User: What surface of this PLD phosphodiesterase domain-containing protein does the minibinder cover?

Target: MKRIVLFLFMACPFSLFAQEKRDAPFKGAKRIIVNYNISGDSLYTFLAKSLLNEGYVIKAKDRELGTVTTEPKHIKFIDYRINVRVDGSEVVFTGSANSGMGLNMGGFTHDSQWMDVEYRSKADLRRNAFDDIVRFVESTQPVKIEYSK

Starting binder: SDHGFEVEVREEKDGTLIVRLNVPFLSRDDPNFPFLVDMVAKAHAKGFSAAQIKRMIEKMLSYIKEAAQ

Predicted starting complex, target first:
Amino acid sequence: MKRIVLFLFMACPFSLFAQEKRDAPFKGAKRIIVNYNISGDSLYTFLAKSLLNEGYVIKAKDRELGTVTTEPKHIKFIDYRINVRVDGSEVVFTGSANSGMGLNMGGFTHDSQWMDVEYRSKADLRRNAFDDIVRFVESTQPVKIEYSK
Amino acid sequence: SDHGFEVEVREEKDGTLIVRLNVPFLSRDDPNFPFLVDMVAKAHAKGFSAAQIKRMIEKMLSYIKEAAQ
């Protein structure tokens, strides 16, 4: 019966929800999940100040949502932004990358897009941005760093 | 010395930029190509010459090639 086949397909959806955290970067990882021994507003303020001290410029922040986004920083033919989300003592860092040419170039017919920063081989330009974000995270005295897709 | 890739850039009379790449060490869907295309489009819009754009492409590809070794 056709309805019995549908139940069998729905009985194995749990593998689609699994996102593994690992203690080391792996191919395709883009979420850097960090735990600290402080939390809430204190952690948020500490991370915002840490970004400024490391030379990042803050583009947007929302204390109620626990978010910070940086202006683009240039490294090796690309620009990247750091996206920070604070939730209690846990922080998720992600990045977005673009070619790094100036913003006064509006009016292109070419569709310019931001791409996710990922851990890839050293021959992938995004790897440089990923390593920069990890370096920043390591400078913030984390208790634990994990990586996921 | 061209170490494993070829780049040709010319501008047509109507302002169209023609870019031909032969990059054997990268797959056709390599994630670096969107960044290369975006850089070229922005440089062209800023009025960079075909020769300047060729050099920009060559620097990026040389970096990627060295990083792959």
């Amino acid at each position: 019966m056709k309805r019995i086949v549908l139940f069998l397909f729905m009985a194995c959806p749990f593998s689609l929800f699994a996102q593994e955290k690992r203690d080391a970067p792996f191919k395709g990882a883009k979420r850097i999940i960090v735990n600290y021994n402080i939390s809430g507003d204190s952690l948020y303020t500490f991370l915002a100040k840490s970004l400024l001290n490391e030379g990042y410029v803050i583009k947007a922040k929302d204390r109620e949502l626990g978010t910070v986004t940086t202006e683009p920083k240039h490294i090796k033919f690309i620009d990247y932004r750091i996206n920070v989300r604070v939730d209690g003592s846990e922080v998720v860092f992600t990045g977005s990358a673009n070619s790094g040419m100036g913003l006064n170039m509006g009016g292109f017919t070419h569709d310019s897009q931001w791409m996710d920063v990922e851990y890839r081989s050293k021959a992938d330009l995004r790897r440089n941005a990923f390593d920069d974000i990890v370096r920043f995270v390591e400078s913030t005295q984390p208790v634990k760093i994990e990586y996921s897709k | 010395s061209d170490h494993g890739f070829e780049v040709e850039v010319r501008e047509e009379k109507d302002g169209t930029l023609i870019v031909r790449l032969n990059v054997p060490f990268l797959s056709r869907d390599d994630p670096n190509f969107p960044f290369l295309v975006d850089m070229v489009a922005k440089a062209h819009a800023k009025g960079f010459s075909a020769a300047q754009i060729k050099r920009m492409i060559e620097k990026m590809l040389s970096y990627i090639k060295e990083a792959a070794q």

Reply: It covers a patch of loops, strands and a helix. The binder's first helix lies against the target's Ile78, Ala97 to Ser99, Met101, His110, Ser112, Met115, Ala123, Leu125 and Arg126. Its second helix lies over Lys76, Phe77, Ala123, Leu125 and Asn128.

All structures and outcomes here come from computation, with no affinity measured. Each mutant is made from, and compared with, the best binder so far, called the reference.

User: What do Tyr63Asp and Ala67Glu do? In the second helix, Tyr63 packs against the target's Lys76, Phe77 and Leu125 and hydrogen-bonds to Asn128, while Ala67 grazes Lys122 and Ala123.

Reply: The mutant underperforms badly in silico, with no reliable binding mode. A short, charged aspartate probably cannot replace the ring's broad packing, though Glu67 may contribute.

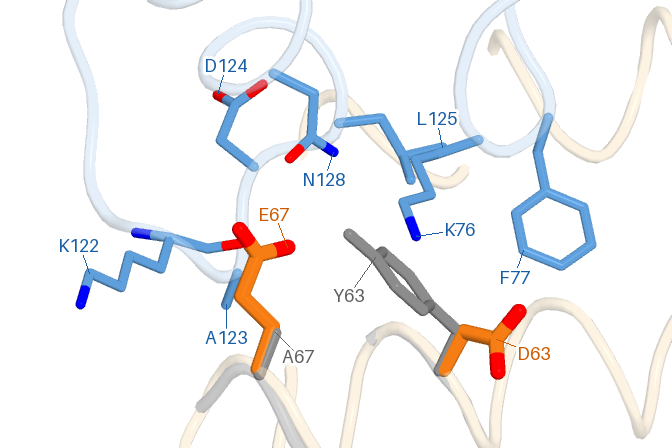
Tyr63Asp and Ala67Glu near the target's Phe77, Lys122 and Leu125, with old side chains gray, new ones orange and target residues blue. Only one of the repeated predictions is pictured each time, with dashes for its possible hydrogen bonds; only those that persist from model to model count as bonds in the text.

User: And Pro34Lys with Asp38Gly, in the first helix? Pro34 rests on the target's Met115, and Asp38 touches Ser99 and hydrogen-bonds to His110 and Ser112.

Reply: This mutant outperforms the start by a wide margin in silico and becomes the reference. Lys34 keeps the Met115 contact, while Gly38 only brushes Ser99 and His110. The binder shifts: its Pro31 meets the target's Arg126, and its Lys42 and Lys46 hydrogen-bond to the backbone of Ser99 and Asn104, respectively. Removing the aspartate may let the helix settle better, but neither mutation is tested alone.

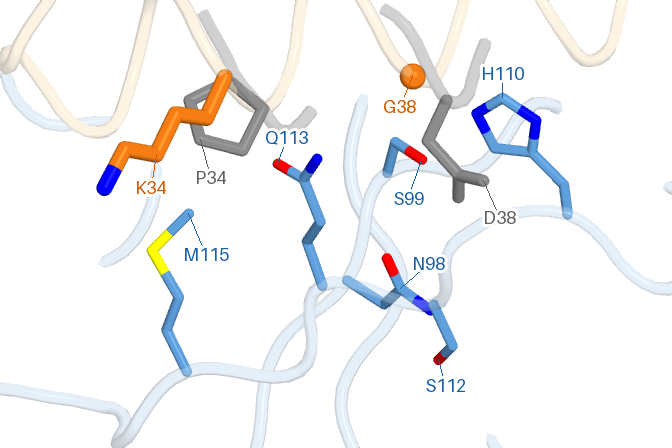
Pro34Lys and Asp38Gly with the target's Ser99, His110, Ser112 and Met115.

User: How about Phe35Ile and Ile64Lys? Phe35 sits among the target's Ile78, Ala97, Asn98, Met115, Leu125 and Arg126, and Ile64 leans on Leu125.

Reply: They are expected to hurt severely, and the binder cannot be placed with confidence. Isoleucine probably underfills the ring's pocket, while lysine brings charge to a greasy contact.

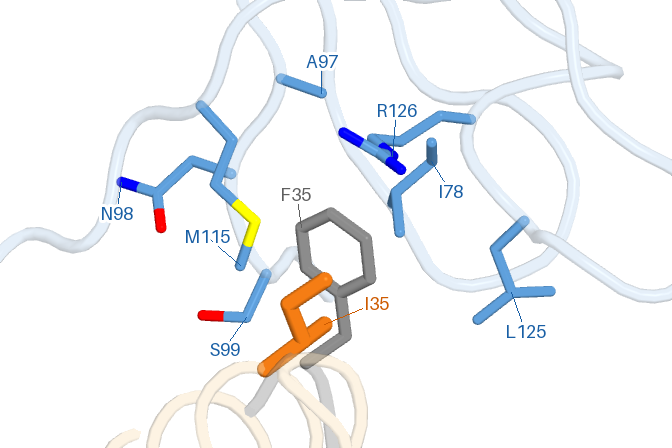
Phe35Ile among the target's Ile78, Ala97, Met115 and Leu125.

User: What about Phe35Val with Lys42His? Phe35 occupies that pocket, while Lys42 hydrogen-bonds to the target's Ser99, backbone included, and lies against Met105.

Reply: In silico, the mutant falls far short of the reference and has no dependable pose. Valine is smaller still, and histidine lacks lysine's reach, so both sites may suffer.

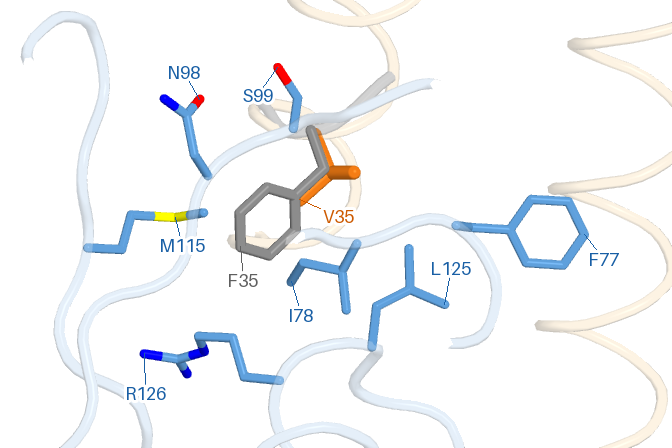
Phe35Val beside the target's Ile78, Met115 and Arg126.

User: Suppose Phe35Ser is paired with Ala43Tyr. Besides the pocket residue, this changes an alanine touching the target's Met101.

Reply: A large loss is expected, with no convincing complex. Serine would leave the pocket mostly empty, and tyrosine may crowd Met101. All three replacements suggest that position 35 needs a large hydrophobic group, though each has a companion mutation.

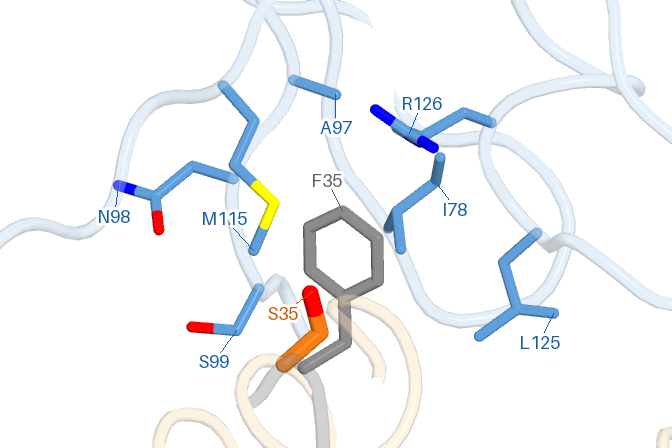
Phe35Ser with the target's Ile78, Ala97 and Met115.

User: What happens with Ala41Lys and Lys46Val? In the first helix, Ala41 contacts the target's His110, and Lys46 hydrogen-bonds to the backbone of Asn104.

Reply: The pair is expected to help, and both mutations enter the reference. Lys41 finds no lasting partner, and Val46 lightly touches the target's Met101 and Met105. A nonpolar group may suit those methionines, but such faint contacts do not fully explain the gain.

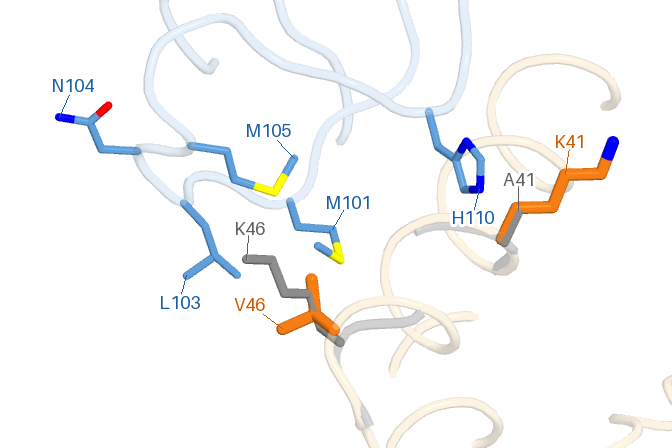
Ala41Lys and Lys46Val near the target's Met101, Asn104, Met105 and His110.

User: How do Lys42Arg and Ile64Leu fare? Lys42 bonds to the target's Ser99 and touches Met101 and Met105, while Ile64 contacts Leu125.

Reply: Despite their similar chemistry, the mutant underperforms heavily in silico. Arg42 keeps the Ser99 backbone bond, forms a salt bridge with the target's Asp79 and touches Phe108, but leaves the methionines. Leu64 still meets Leu125, whereas the binder's Met60 no longer does. The salt bridge apparently cannot repay the disturbed packing.

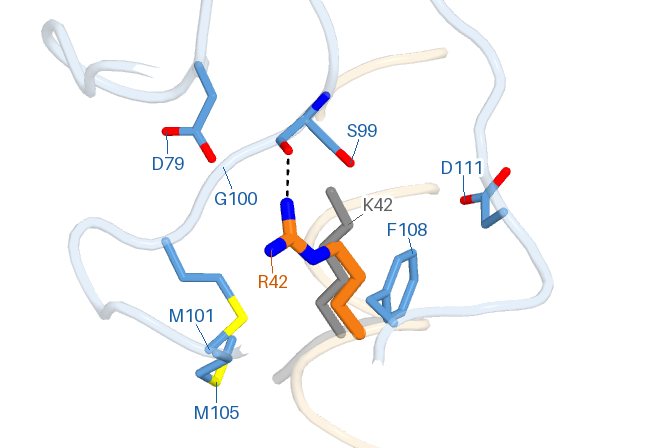
Lys42Arg with the target's Asp79, Ser99, Met105 and Phe108.

User: What of Ala50Pro and Lys59Glu, in the second helix? Ala50 has no stable target contact, and Lys59 lies against the target's Phe77.

Reply: The mutant outperforms the reference in silico and replaces it. Pro50 remains off the interface and Glu59 still lies against Phe77, so the contacts offer no explanation. Proline might steady the start of the helix, or glutamate might suit this lysine-rich target.

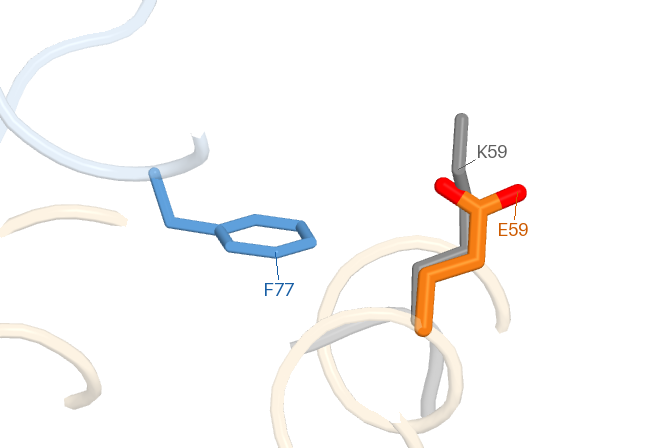
Lys59Glu beside the target's Phe77.

User: And Asn32Phe with Glu59Asp? Asn32, in the first helix, hydrogen-bonds to the backbone of the target's Ala123 and Leu125 and also packs against Leu125. Glu59 touches Phe77.

Reply: These are expected to hurt greatly, and the binder's position becomes uncertain. Phenylalanine cannot make the amide's hydrogen bonds, a likely cause, although shortening residue 59 could also matter.

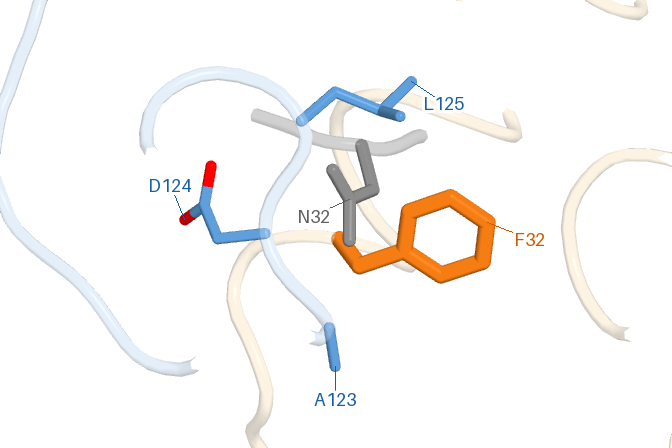
Asn32Phe near the target's Ala123, Asp124 and Leu125.

User: What do Lys41His and Lys42Leu do? Lys41 has no steady partner, while Lys42 now bonds to the target's Ser99 and Ser112 and rests on Met105.

Reply: The mutant underperforms sharply in silico, yielding no trustworthy pose. Leucine has no polar tip to offer the serines, which makes it the likelier culprit.

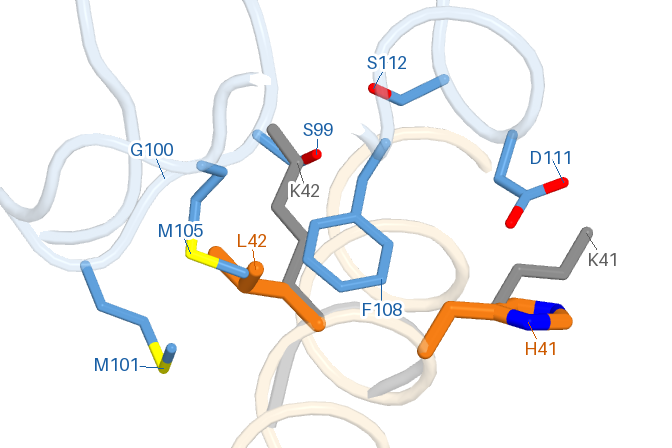
Lys41His and Lys42Leu near the target's Ser99, Met105 and Ser112.

User: How about Lys42Phe with Ala68Val? Lys42 has those same partners, and Ala68, late in the second helix, just reaches the target's Ala123.

Reply: Expect them to hurt substantially, as no clear binding mode emerges. A ring could pack against methionine but would presumably leave both serines without their partner. Valine's share is unknown.

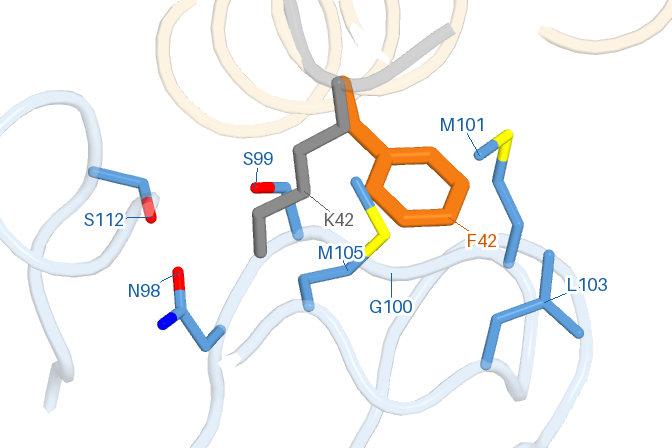
Lys42Phe with the target's Ser99, Met101, Met105 and Ser112.

User: What about Asn32Arg and Ala43Gly? Asn32 holds the target's backbone at Ala123 and Leu125, and Ala43 touches Met101.

Reply: The mutant trails far behind in silico, without a settled pose. Arginine can donate hydrogen bonds but is probably too long for this spot. Glycine also removes a methyl contact and may loosen the helix.

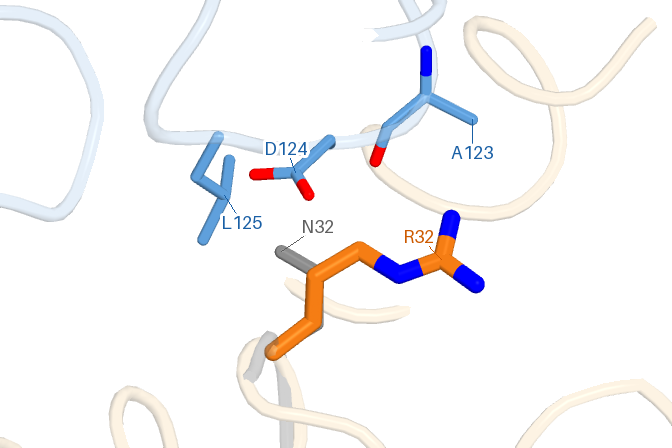
Asn32Arg beside the target's Ala123 and Leu125.

User: And Phe5Tyr with Lys41Gln? Neither Phe5, in a binder loop, nor Lys41 consistently touches the target.

Reply: The mutant roughly matches the reference in silico and is not carried forward. Neither new side chain gains a steady contact, which suggests some freedom at both positions.

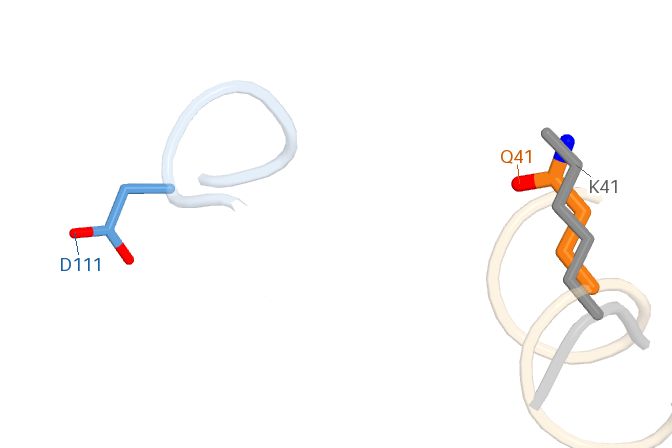
Lys41Gln with the target's Asp111.

User: What follows from Asn32Lys and Lys42Glu? The old residues bond to the target's Ala123 and Leu125 backbone and to Ser99 and Ser112, respectively.

Reply: They are expected to hurt a great deal, leaving no credible complex. Lysine probably cannot mimic the compact amide, and glutamate cannot donate hydrogen bonds as Lys42 does.

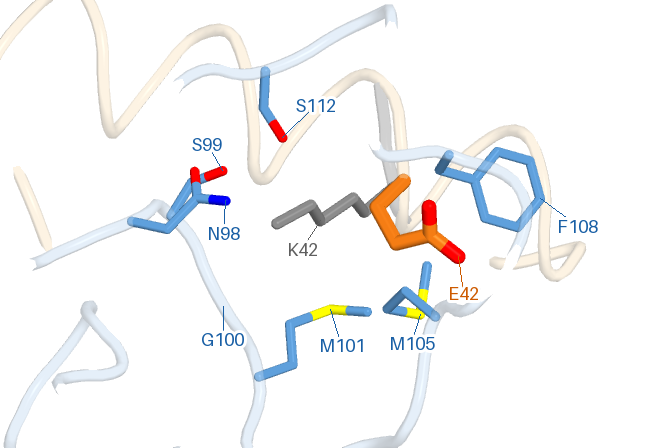
Lys42Glu among the target's Ser99, Met105 and Ser112.

User: And Asn32Tyr with Lys42Ala, replacing the same two hydrogen-bonding residues?

Reply: This mutant underperforms drastically in silico, and its placement is unreliable. Tyrosine is probably too bulky to approach the target's backbone as asparagine does, and alanine cannot reach the serines.

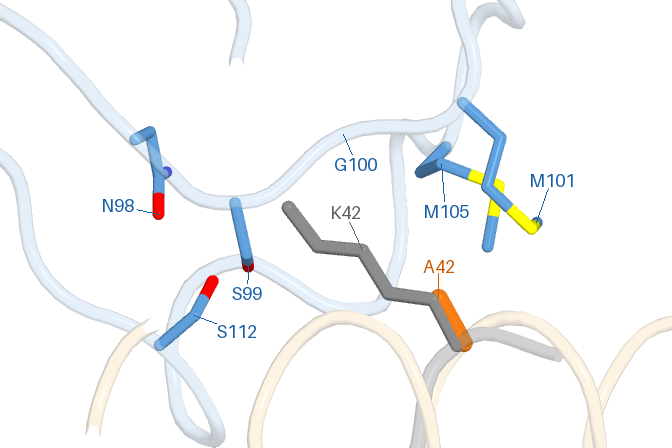
Lys42Ala near the target's Ser99, Met105 and Ser112.

User: How do Ile64Leu and Ala67Arg compare? Ile64 contacts the target's Leu125, and Ala67 now sits against Lys122 and Ala123.

Reply: The mutant underperforms in silico, so the reference stands. Arg67 keeps alanine's contacts and adds hydrogen bonds to the target's Asn128 and Lys122 backbone. Leu64 touches Leu125, but the binder's Met60 loses that contact, as in the earlier Ile64Leu mutant. Leucine's different branching may therefore disrupt neighboring packing.

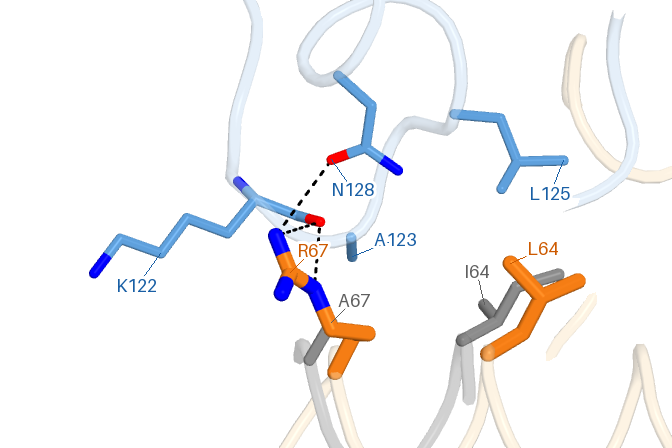
Ile64Leu and Ala67Arg with the target's Lys122, Ala123, Leu125 and Asn128.

User: What about Lys42Arg with Tyr63Arg? Lys42 engages the target's serines and Met105, while Tyr63 covers Lys76, Phe77 and Leu125 and bonds to Asn128.

Reply: The pair is expected to hurt severely, and no pose is well supported. Arginine may fit the serine site poorly, and at position 63 it sacrifices aromatic packing while placing a positive charge near Lys76.

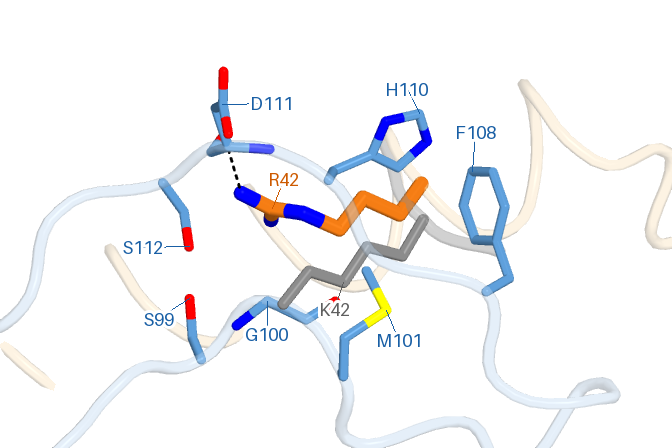
Lys42Arg with the target's Ser99, Phe108 and Ser112.

User: And Pro31Glu with Ile64Val? Pro31, in the first helix, rests on the target's Met115 and Arg126, and Ile64 on Leu125.

Reply: In silico, this mutant underperforms by a wide margin. Glu31 touches the same residues without forming a salt bridge to Arg126, and Val64 contacts Ala123 and Leu125. The contacts leave the loss unexplained, though proline's rigidity or isoleucine's extra carbon may matter.

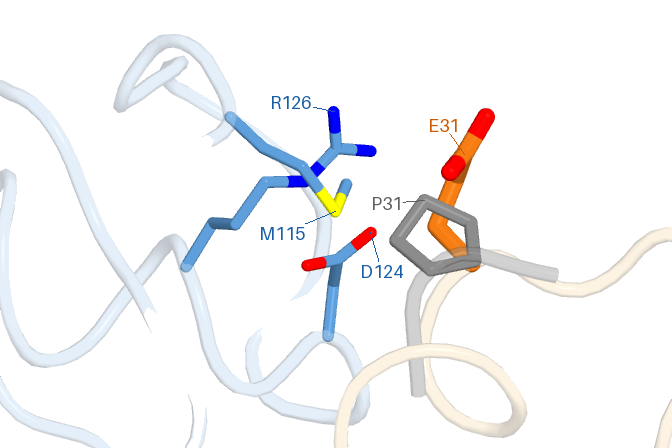
Pro31Glu beside the target's Met115 and Arg126.

User: Which design is best overall, and what does this target want?

Reply: The best carries Pro34Lys, Asp38Gly, Ala41Lys, Lys46Val, Ala50Pro and Lys59Glu. It far outperforms the start in silico, with a confidently predicted interface.

Final binder: SDHGFEVEVREEKDGTLIVRLNVPFLSRDDPNFKFLVGMVKKAHAVGFSPAQIKRMIEEMLSYIKEAAQ

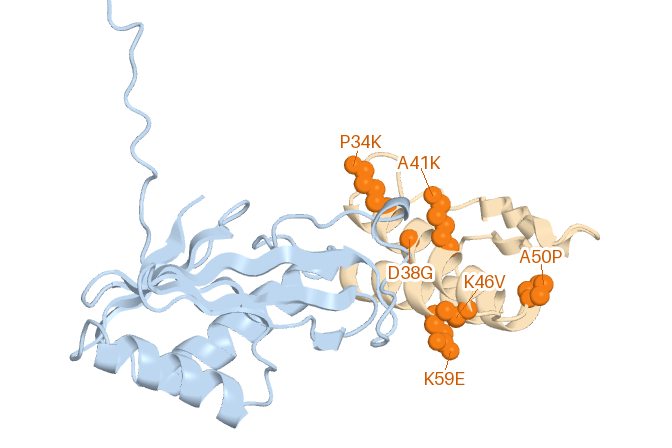
The whole final complex, with the target pale blue, the binder pale orange and side chains that differ from the start as orange spheres.

Because mutations come in pairs, each position's role is an inference. In the binder's first helix, the predictions favor a compact amide at 32 for the target's Ala123 and Leu125 backbone, a phenylalanine at 35 for the pocket around Ile78 and Met115, and a lysine at 42 for Ser99 and Ser112. In the second, they favor Tyr63 across the target's Phe77 and Leu125, with Met60 and Ile64 also against Leu125.

Around this core, they favor keeping the binder's Pro31 and Ala43, and the pairings of Lys34 with Gly38, Lys41 with Val46, and Pro50 with Glu59, although positions 5 and 41 appear tolerant. They disfavor shrinking Phe35, enlarging Asn32, replacing Lys42 or Ile64 even with close relatives, putting charge at 63, and giving up hydrophobic packing for extra polar contacts.